# An antibody Fv against chorismate mutase

The starting design is an antibody Fv modelled against chorismate mutase from Rhodobacterales, sitting mainly on the target's helices.

Starting design: VH: EVQLVESGGGLVQPGGSLRLSCAASGFTFSDHSMNWVRQAPGKGLEWVSWINAETDTTYYADSVKGRFTISRDNAKNSLSLQMNSLRDEDTAVYYCARPPSPDDDHQMDVWGQGTTVTVSS VL: DIQMTQSPSSVSASVGDRVTITCRASQGIILFLAWYQQKPGKAPKFLIYAASLLYSGVPSRFSGSGSGTDFTLTISSLQPEDFATYYCLQPYNHPLTFGGGTKVEIK

Target, possibly one domain of the protein: MTRPGRDETGLHPVPPGEARSLDDIRAGIDGIDRRIIELLALRLAYVHRAADFKSDLGSVPAPERVRAMLDDRAEWAGFVGLSPDFIAPLFAQISEWFIRQQIAHWPDRNPVASESKPDPTPAPGADNRRDAP

Predicted structure:
Amino acid sequence: MTRPGRDETGLHPVPPGEARSLDDIRAGIDGIDRRIIELLALRLAYVHRAADFKSDLGSVPAPERVRAMLDDRAEWAGFVGLSPDFIAPLFAQISEWFIRQQIAHWPDRNPVASESKPDPTPAPGADNRRDAP
Amino acid sequence: EVQLVESGGGLVQPGGSLRLSCAASGFTFSDHSMNWVRQAPGKGLEWVSWINAETDTTYYADSVKGRFTISRDNAKNSLSLQMNSLRDEDTAVYYCARPPSPDDDHQMDVWGQGTTVTVSS
Amino acid sequence: DIQMTQSPSSVSASVGDRVTITCRASQGIILFLAWYQQKPGKAPKFLIYAASLLYSGVPSRFSGSGSGTDFTLTISSLQPEDFATYYCLQPYNHPLTFGGGTKVEIK
Repeated sequence: MTRPGRDETGLHPVPPGEARSLDDIRAGIDGIDRRIIELLALRLAYVHRAADFKSDLGSVPAPERVRAMLDDRAEWAGFVGLSPDFIAPLFAQISEWFIRQQIAHWPDRNPVASESKPDPTPAPGADNRRDAP
Repeated sequence: EVQLVESGGGLVQPGGSLRLSCAASGFTFSDHSMNWVRQAPGKGLEWVSWINAETDTTYYADSVKGRFTISRDNAKNSLSLQMNSLRDEDTAVYYCARPPSPDDDHQMDVWGQGTTVTVSS
Repeated sequence: DIQMTQSPSSVSASVGDRVTITCRASQGIILFLAWYQQKPGKAPKFLIYAASLLYSGVPSRFSGSGSGTDFTLTISSLQPEDFATYYCLQPYNHPLTFGGGTKVEIK
């Protein structure tokens, strides 16, 4: 049975400052972990969609994008008080797995019609390449 | 067909200078970053330098930094390597190379045939 | 700098043999590892990128695997045209660095 005043699914945990037991904390952690997994599944949908905007399979790995992303994620970690030395390797692992998923998805993509793009001119939209892992 | 053709190699004394050129054809040169890679006689491959498509970012191997300058002329589809203060260890075949796609700035799928630089007294 | 260590430095093999070449990075490079083939007097040819993706026109007997620091190139059934020197390259961080090469020779 759910506790009085709590979400009955256990997906909306008691805030950490309002926890009254270790069970409350464990329920909070379990809820957060479920949310992380759901967000990774959403990330996968974006990664699959990114393949539709890439001109060839050689564009999928995007090492320069990954390098820049890891730098950004390390900075984001600092803003919220998490160690960059933890977060950067974590997102390196995330990037690798999602690159491999985009590669595996490649045959099933729905390419955007790239031939409708104008020749590159120095306009903001002329370089419409997508950088995902 | 995509082609890269190097030129400008030759015999030079230590302390001398040479300018290598790489003529590109069969692709949109201005969309691709470019590399120089060298290979000393009987030795392995050594990356030398890289320049982005926009000519404003360059990288160099430590062994050549300060002596070599990579540049490009997108209007002429031409890559250059100015080599100054040449040393015996700069003796090599020099290749230019481009990446497989505009989105990948560092890998090298198309290579020229190379031009030979010999630094000797 | 990321140092790339290839082994073996050479291997003697016969046509039809399975050949395995390894490449180890001194620090993690995720999956950003390329393989090249070079014959004497010729420019290198691109074989594999992102550790496991075959470049266009590369025969399916070539395969690559690995991530992090340890990578492998495999030739499943060696052909006469495969006698060459093979190099790995990490294109992940500057300076870009090649392995020392592995020469595949006829036995």

All structures and effects described here come from computer prediction rather than measurement. Binder residues are marked VH or VL, and numbering is sequential along each chain.

VL supplies most of the packing. VL Phe32 lies against target Pro61, Ala62, Pro63, Val66 and Ile99, while VL Leu31 meets target Glu96, Ile99 and Arg100. The CDR-H3 loop of VH adds hydrogen bonds to target Ser59 and Glu64. Each mutant is compared with its template, the best design so far.

## 1. VH 105 and VL 92

Q: What follows from changing VH aspartate 105 to asparagine and VL tyrosine 92 to tryptophan?

A: The modelled interaction gets stronger, and this mutant becomes the template. VH Asp105 held a negative charge near target Glu64, whereas neutral Asn105 rests against it with a backbone hydrogen bond. VL Tyr92 leaned on target Arg67 alone; the larger Trp92 also covers target Pro63, Val66 and Leu70 and adds a backbone hydrogen bond with Arg67. The pose shifts, costing the hydrogen bonds to target Ser59. Reduced repulsion and broader packing could both contribute.

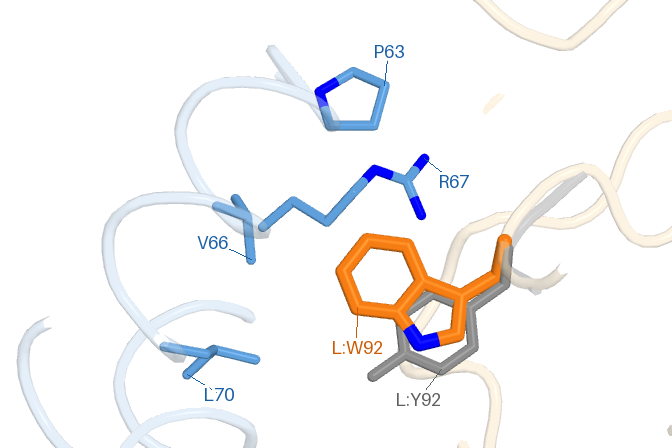
VL tyrosine 92 (gray) to tryptophan (orange) beside target Pro63, Val66, Arg67 and Leu70 (blue), with the old binder overlaid on the new pose. Here and below, any dashes link polar atoms that lie close in one sampled model; the text counts only contacts that most of the models share.

## 2. VH 102 and VL 32

Q: How do VH proline 102 to lysine and VL phenylalanine 32 to tyrosine fare?

A: By the model, this mutant is more likely to bind, so both substitutions are kept. VL Tyr32 preserves the ring's contacts with target Pro61, Pro63 and Val66, and its hydroxyl allows a hydrogen bond to the Pro61 backbone. VH 102 only grazes target Glu64, before and after. The new bond is a plausible cause, though the substitutions are not tested separately.

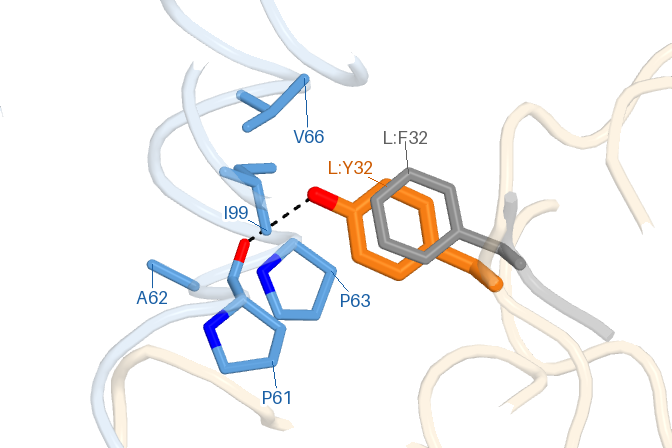
VL phenylalanine 32 to tyrosine, with target Pro61, Pro63 and Val66.

## 3. VH 104 and VL 49

Q: What about VH aspartate 104 to valine with VL tyrosine 49 to methionine?

A: The modelled interaction gets weaker, and the template stays. VH Val104 gives up aspartate's contact with target Pro63. VL Met49 still meets target Gly58 but loses target Pro61, which probably suits a flat ring better. Three VH hydrogen bonds to target Glu64 also disappear, and new ones to target Ser59 and Glu64 apparently do not compensate.

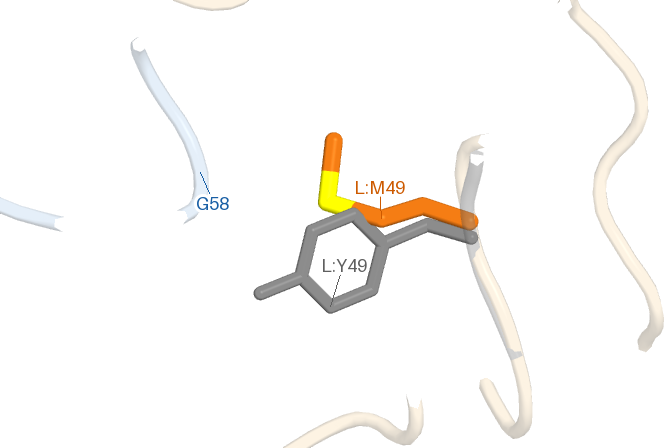
VL tyrosine 49 to methionine near target Gly58, with the old binder overlaid on the new pose.

## 4. VH 98 and VH 104

Q: What do VH arginine 98 to histidine and VH aspartate 104 to tyrosine do?

A: Predicted binding is about the same, and neither is kept. VH Tyr104 retains target Pro63, reaches target Gly58 and Pro61, and hydrogen-bonds to the Gly58 backbone. VH His98 loses arginine's faint touch on target Pro120. Meanwhile, VL Leu31 and Gly66 let go of target Arg100, so gains and losses may cancel.

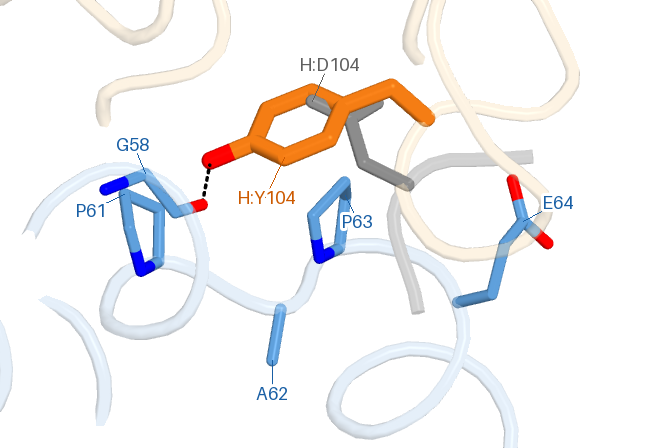
VH aspartate 104 to tyrosine, with target Gly58, Pro61 and Pro63.

## 5. VH 104 and VL 54

Q: What if VH aspartate 104 to valine accompanies VL leucine 54 to asparagine?

A: Binding becomes less likely in the model, so the template stands. VH Val104 again leaves target Pro63, and VH Asp103 loses its backbone hydrogen bond to target Glu64, although VL Asn93 gains a bond to target Arg67. VL 54 has no steady contact in either form. Valine, branched close to the backbone, may unsettle the loop, but it is never tested alone.

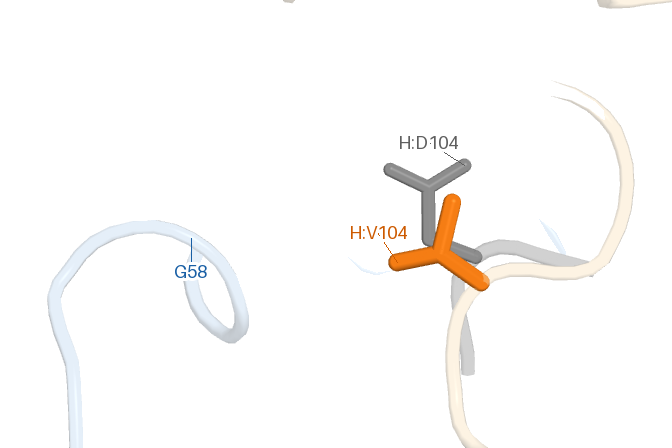
VH aspartate 104 to valine near target Gly58, with the old binder overlaid on the new pose.

## 6. VH 32 and VL 49

Q: What comes of VH histidine 32 to tyrosine plus VL tyrosine 49 to leucine?

A: The pair weakens the modelled interaction and is dropped. VH Tyr32 still touches target Asp119 but lacks histidine's hydrogen bond to it. VL Leu49 only brushes target Gly58, where tyrosine covered both Gly58 and Pro61. Backbone hydrogen bonds to target Glu64 go too, and any of these losses could matter.

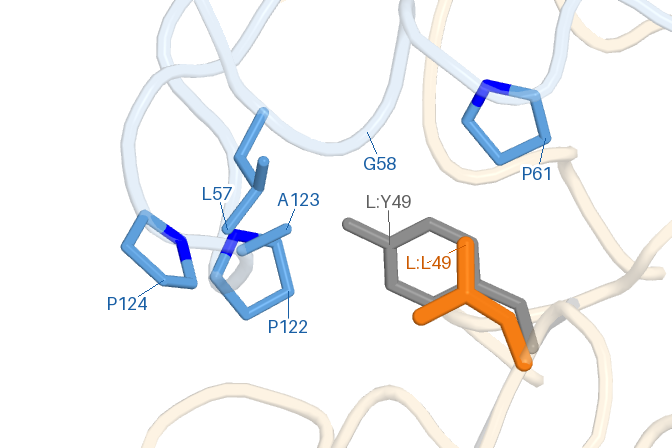
VL tyrosine 49 to leucine, with target Leu57, Gly58 and Pro61.

## 7. VH 103 and VL 55

Q: How does the design respond to VH aspartate 103 to arginine and VL tyrosine 55 to arginine?

A: It is less likely to bind, by the model, and the template is unchanged. VH Asp103 bonded backbone to backbone with target Glu64; Arg103 instead lies near target Lys54, another positive charge. VL Arg55 loses tyrosine's light contact with target Thr121, Pro122 and Pro124. Repulsion may contribute, but the Fv adopts a different pose, which makes local explanations uncertain.

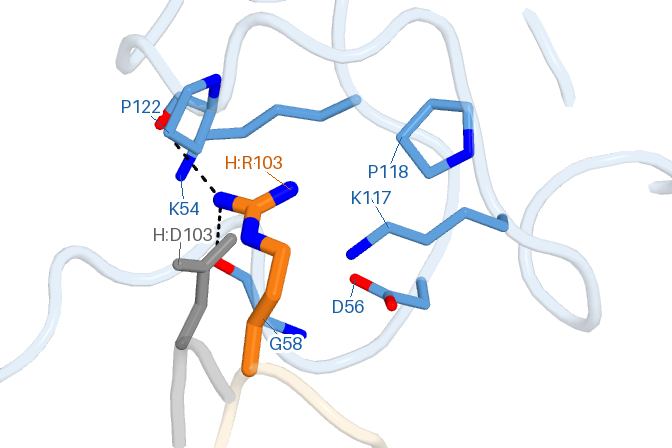
VH aspartate 103 to arginine near target Lys54, Asp56 and Gly58, with the old binder overlaid on the new pose.

## 8. VH 32 and VL 92

Q: What is the effect of VH histidine 32 to asparagine with VL tryptophan 92 to aspartate?

A: The modelled interaction gets far weaker, and the mutant is set aside. VL Asp92 forms a salt bridge with target Arg67, but it sacrifices tryptophan's broad packing and brings negative charge near target Glu64. VH Asn32 also loses histidine's hold on target Asp119. A salt bridge seems a poor exchange for covering a hydrophobic patch, though both substitutions may share the cost.

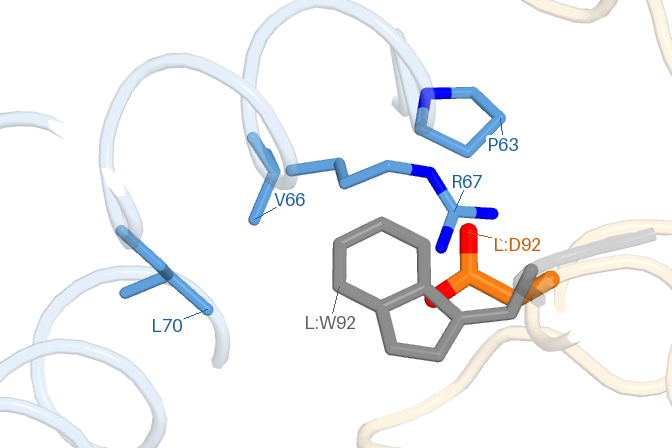
VL tryptophan 92 to aspartate, with target Pro63, Val66, Arg67 and Leu70.

## 9. VH 28 and VL 54

Q: Where do VH threonine 28 to lysine and VL leucine 54 to isoleucine lead?

A: The model finds binding about as likely as before, and the template remains. Neither position has a steady target contact before or after, which probably explains the indifference.

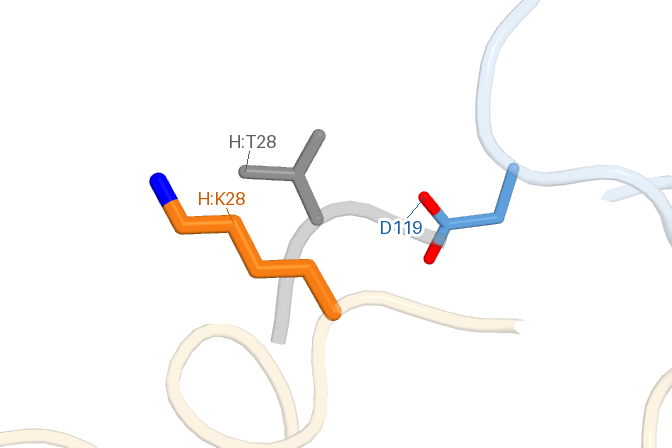
VH threonine 28 to lysine, with target Asp119.

## 10. VL 31 and VL 54

Q: What happens with VL leucine 31 to phenylalanine and VL leucine 54 to valine?

A: A weaker modelled interaction results, so neither is carried forward. VL Phe31 meets target Glu96, Ile99 and Arg100, just as leucine did, and VL 54 still lacks a steady contact. The pose shifts, but the contacts do not explain the decline.

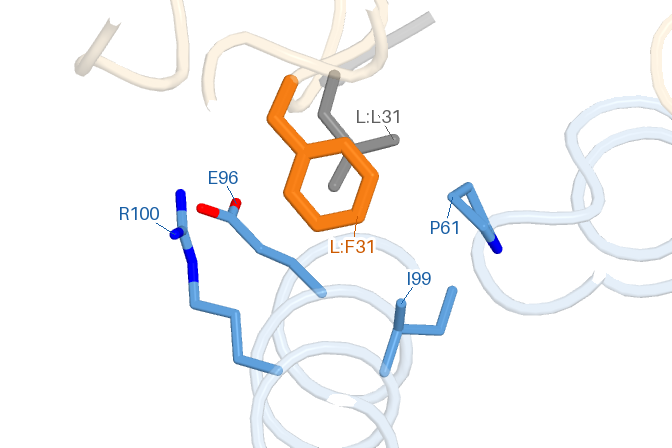
VL leucine 31 to phenylalanine, with target Glu96, Ile99 and Arg100.

## 11. VH 27 and VL 54

Q: How about VH phenylalanine 27 to alanine and VL leucine 54 to threonine?

A: The modelled interaction holds roughly level, and the template stays. Neither the old nor the new side chains engage the target steadily. Any cost to antibody stability from removing the ring is a separate question.

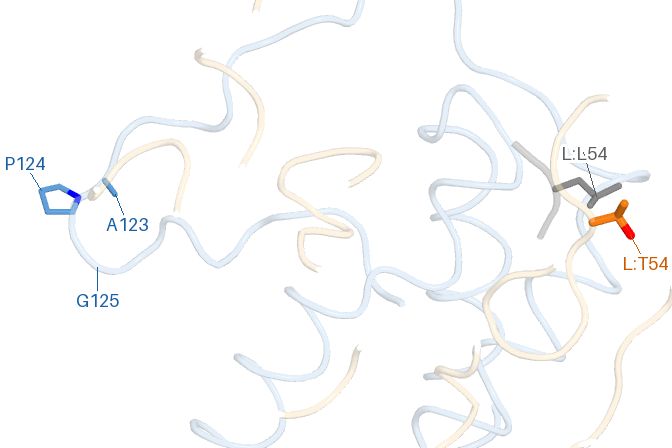
VL leucine 54 to threonine, with target Ala123, Pro124 and Gly125.

## 12. VH 103 and VL 93

Q: What results from VH aspartate 103 to glutamate and VL asparagine 93 to lysine?

A: Together they strengthen the modelled interaction, giving a new template. VH Glu103 keeps the backbone-to-backbone hydrogen bond with target Glu64, and VL Lys93, like asparagine, only skims target Arg67. The pose shifts, but these contacts offer no clear reason for the gain.

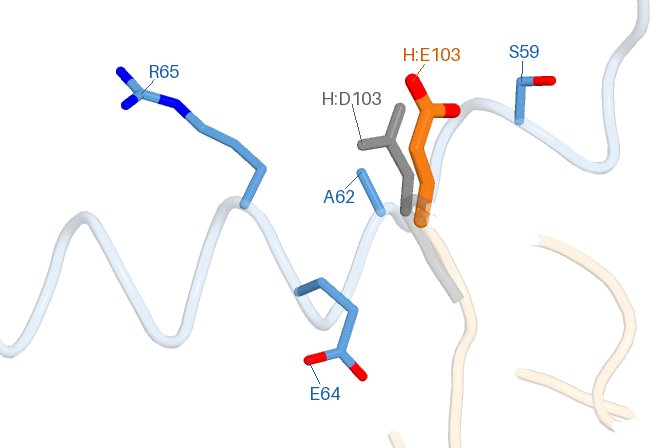
VH aspartate 103 to glutamate, with target Ser59, Ala62, Glu64 and Arg65.

## 13. VH 103 and VH 106

Q: What does returning VH glutamate 103 to aspartate do alongside VH histidine 106 to glycine?

A: The model rates this mutant less likely to bind, and it is not kept. VH 103 retains its backbone bond with target Glu64, but VH Gly106, lacking a side chain, loses histidine's hydrogen bond to that residue. This is a plausible cause, although the reversion may also count.

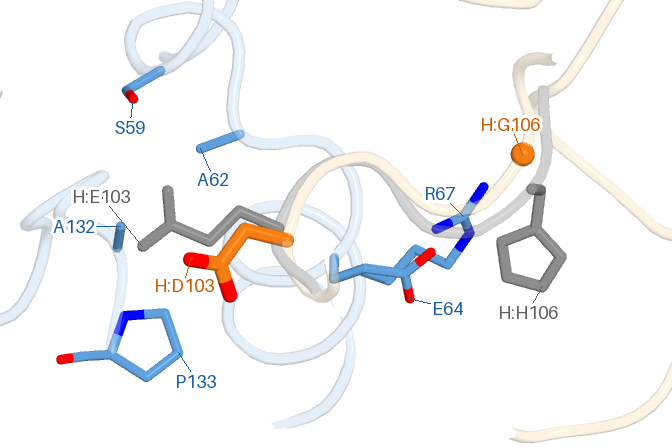
VH glutamate 103 to aspartate and VH histidine 106 to glycine, with target Ser59, Ala62, Glu64 and Arg67.

## 14. VH 100 and VH 106

Q: How do VH proline 100 to phenylalanine and VH histidine 106 to tyrosine compare with the template?

A: They make the modelled interaction weaker, so the template is retained. VH Phe100 rests on target Gly58, whereas proline only grazed target Pro124. VH Tyr106 lies against target Arg67 instead of bonding to target Glu64. VH Glu103 also loses its bond to Glu64, though VH Asn105 gains one. The added packing apparently cannot replace the original polar arrangement.

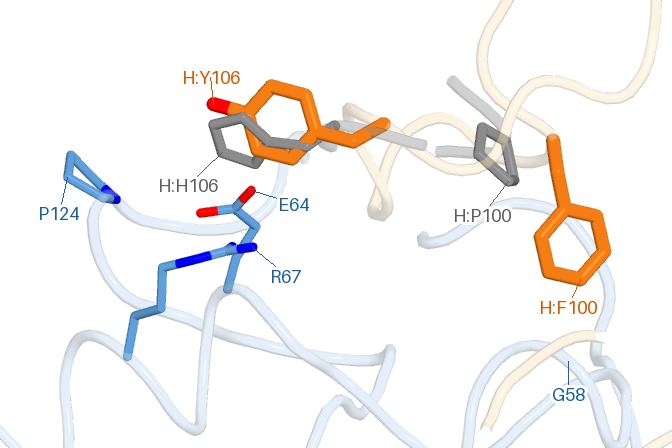
VH proline 100 to phenylalanine and VH histidine 106 to tyrosine, with target Gly58, Glu64, Arg67 and Pro124.

## What this target wants

The best design overall is mutant 12: VH: EVQLVESGGGLVQPGGSLRLSCAASGFTFSDHSMNWVRQAPGKGLEWVSWINAETDTTYYADSVKGRFTISRDNAKNSLSLQMNSLRDEDTAVYYCARPPSKEDNHQMDVWGQGTTVTVSS VL: DIQMTQSPSSVSASVGDRVTITCRASQGIILYLAWYQQKPGKAPKFLIYAASLLYSGVPSRFSGSGSGTDFTLTISSLQPEDFATYYCLQPWKHPLTFGGGTKVEIK

It carries VH Lys102, Glu103 and Asn105 with VL Tyr32, Trp92 and Lys93. Its modelled interaction is far stronger than the starting design's, and the interface is predicted with moderate confidence.

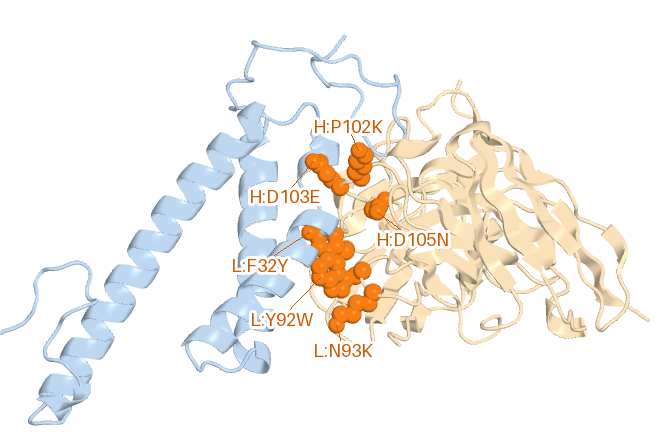
The final complex, with the target pale blue, the binder pale orange and side chains that differ from the start as orange spheres.

The predictions favor aromatic side chains along the target surface from Gly58 to Leu70: tryptophan at VL 92 for broad coverage, tyrosine at VL 32 for packing plus a hydrogen bond, and tyrosine at VL 49. Aliphatic VL Ile30, Leu31 and Leu53 complete the packing along the target helix from Ala92 to Ile103.

Around target Glu64, they favor a hydrogen-bonding loop, with an acidic residue at VH 103, neutral asparagine at VH 105 and histidine at VH 106.

Because substitutions come in pairs, individual preferences remain inferences. With that caution, the predictions argue against aspartate at VH 105 or VL 92, arginine at VH 103, valine at VH 104, phenylalanine at VL 31, aliphatic replacements at VL 49, and giving up the hydrogen bonds of VH His32 or His106.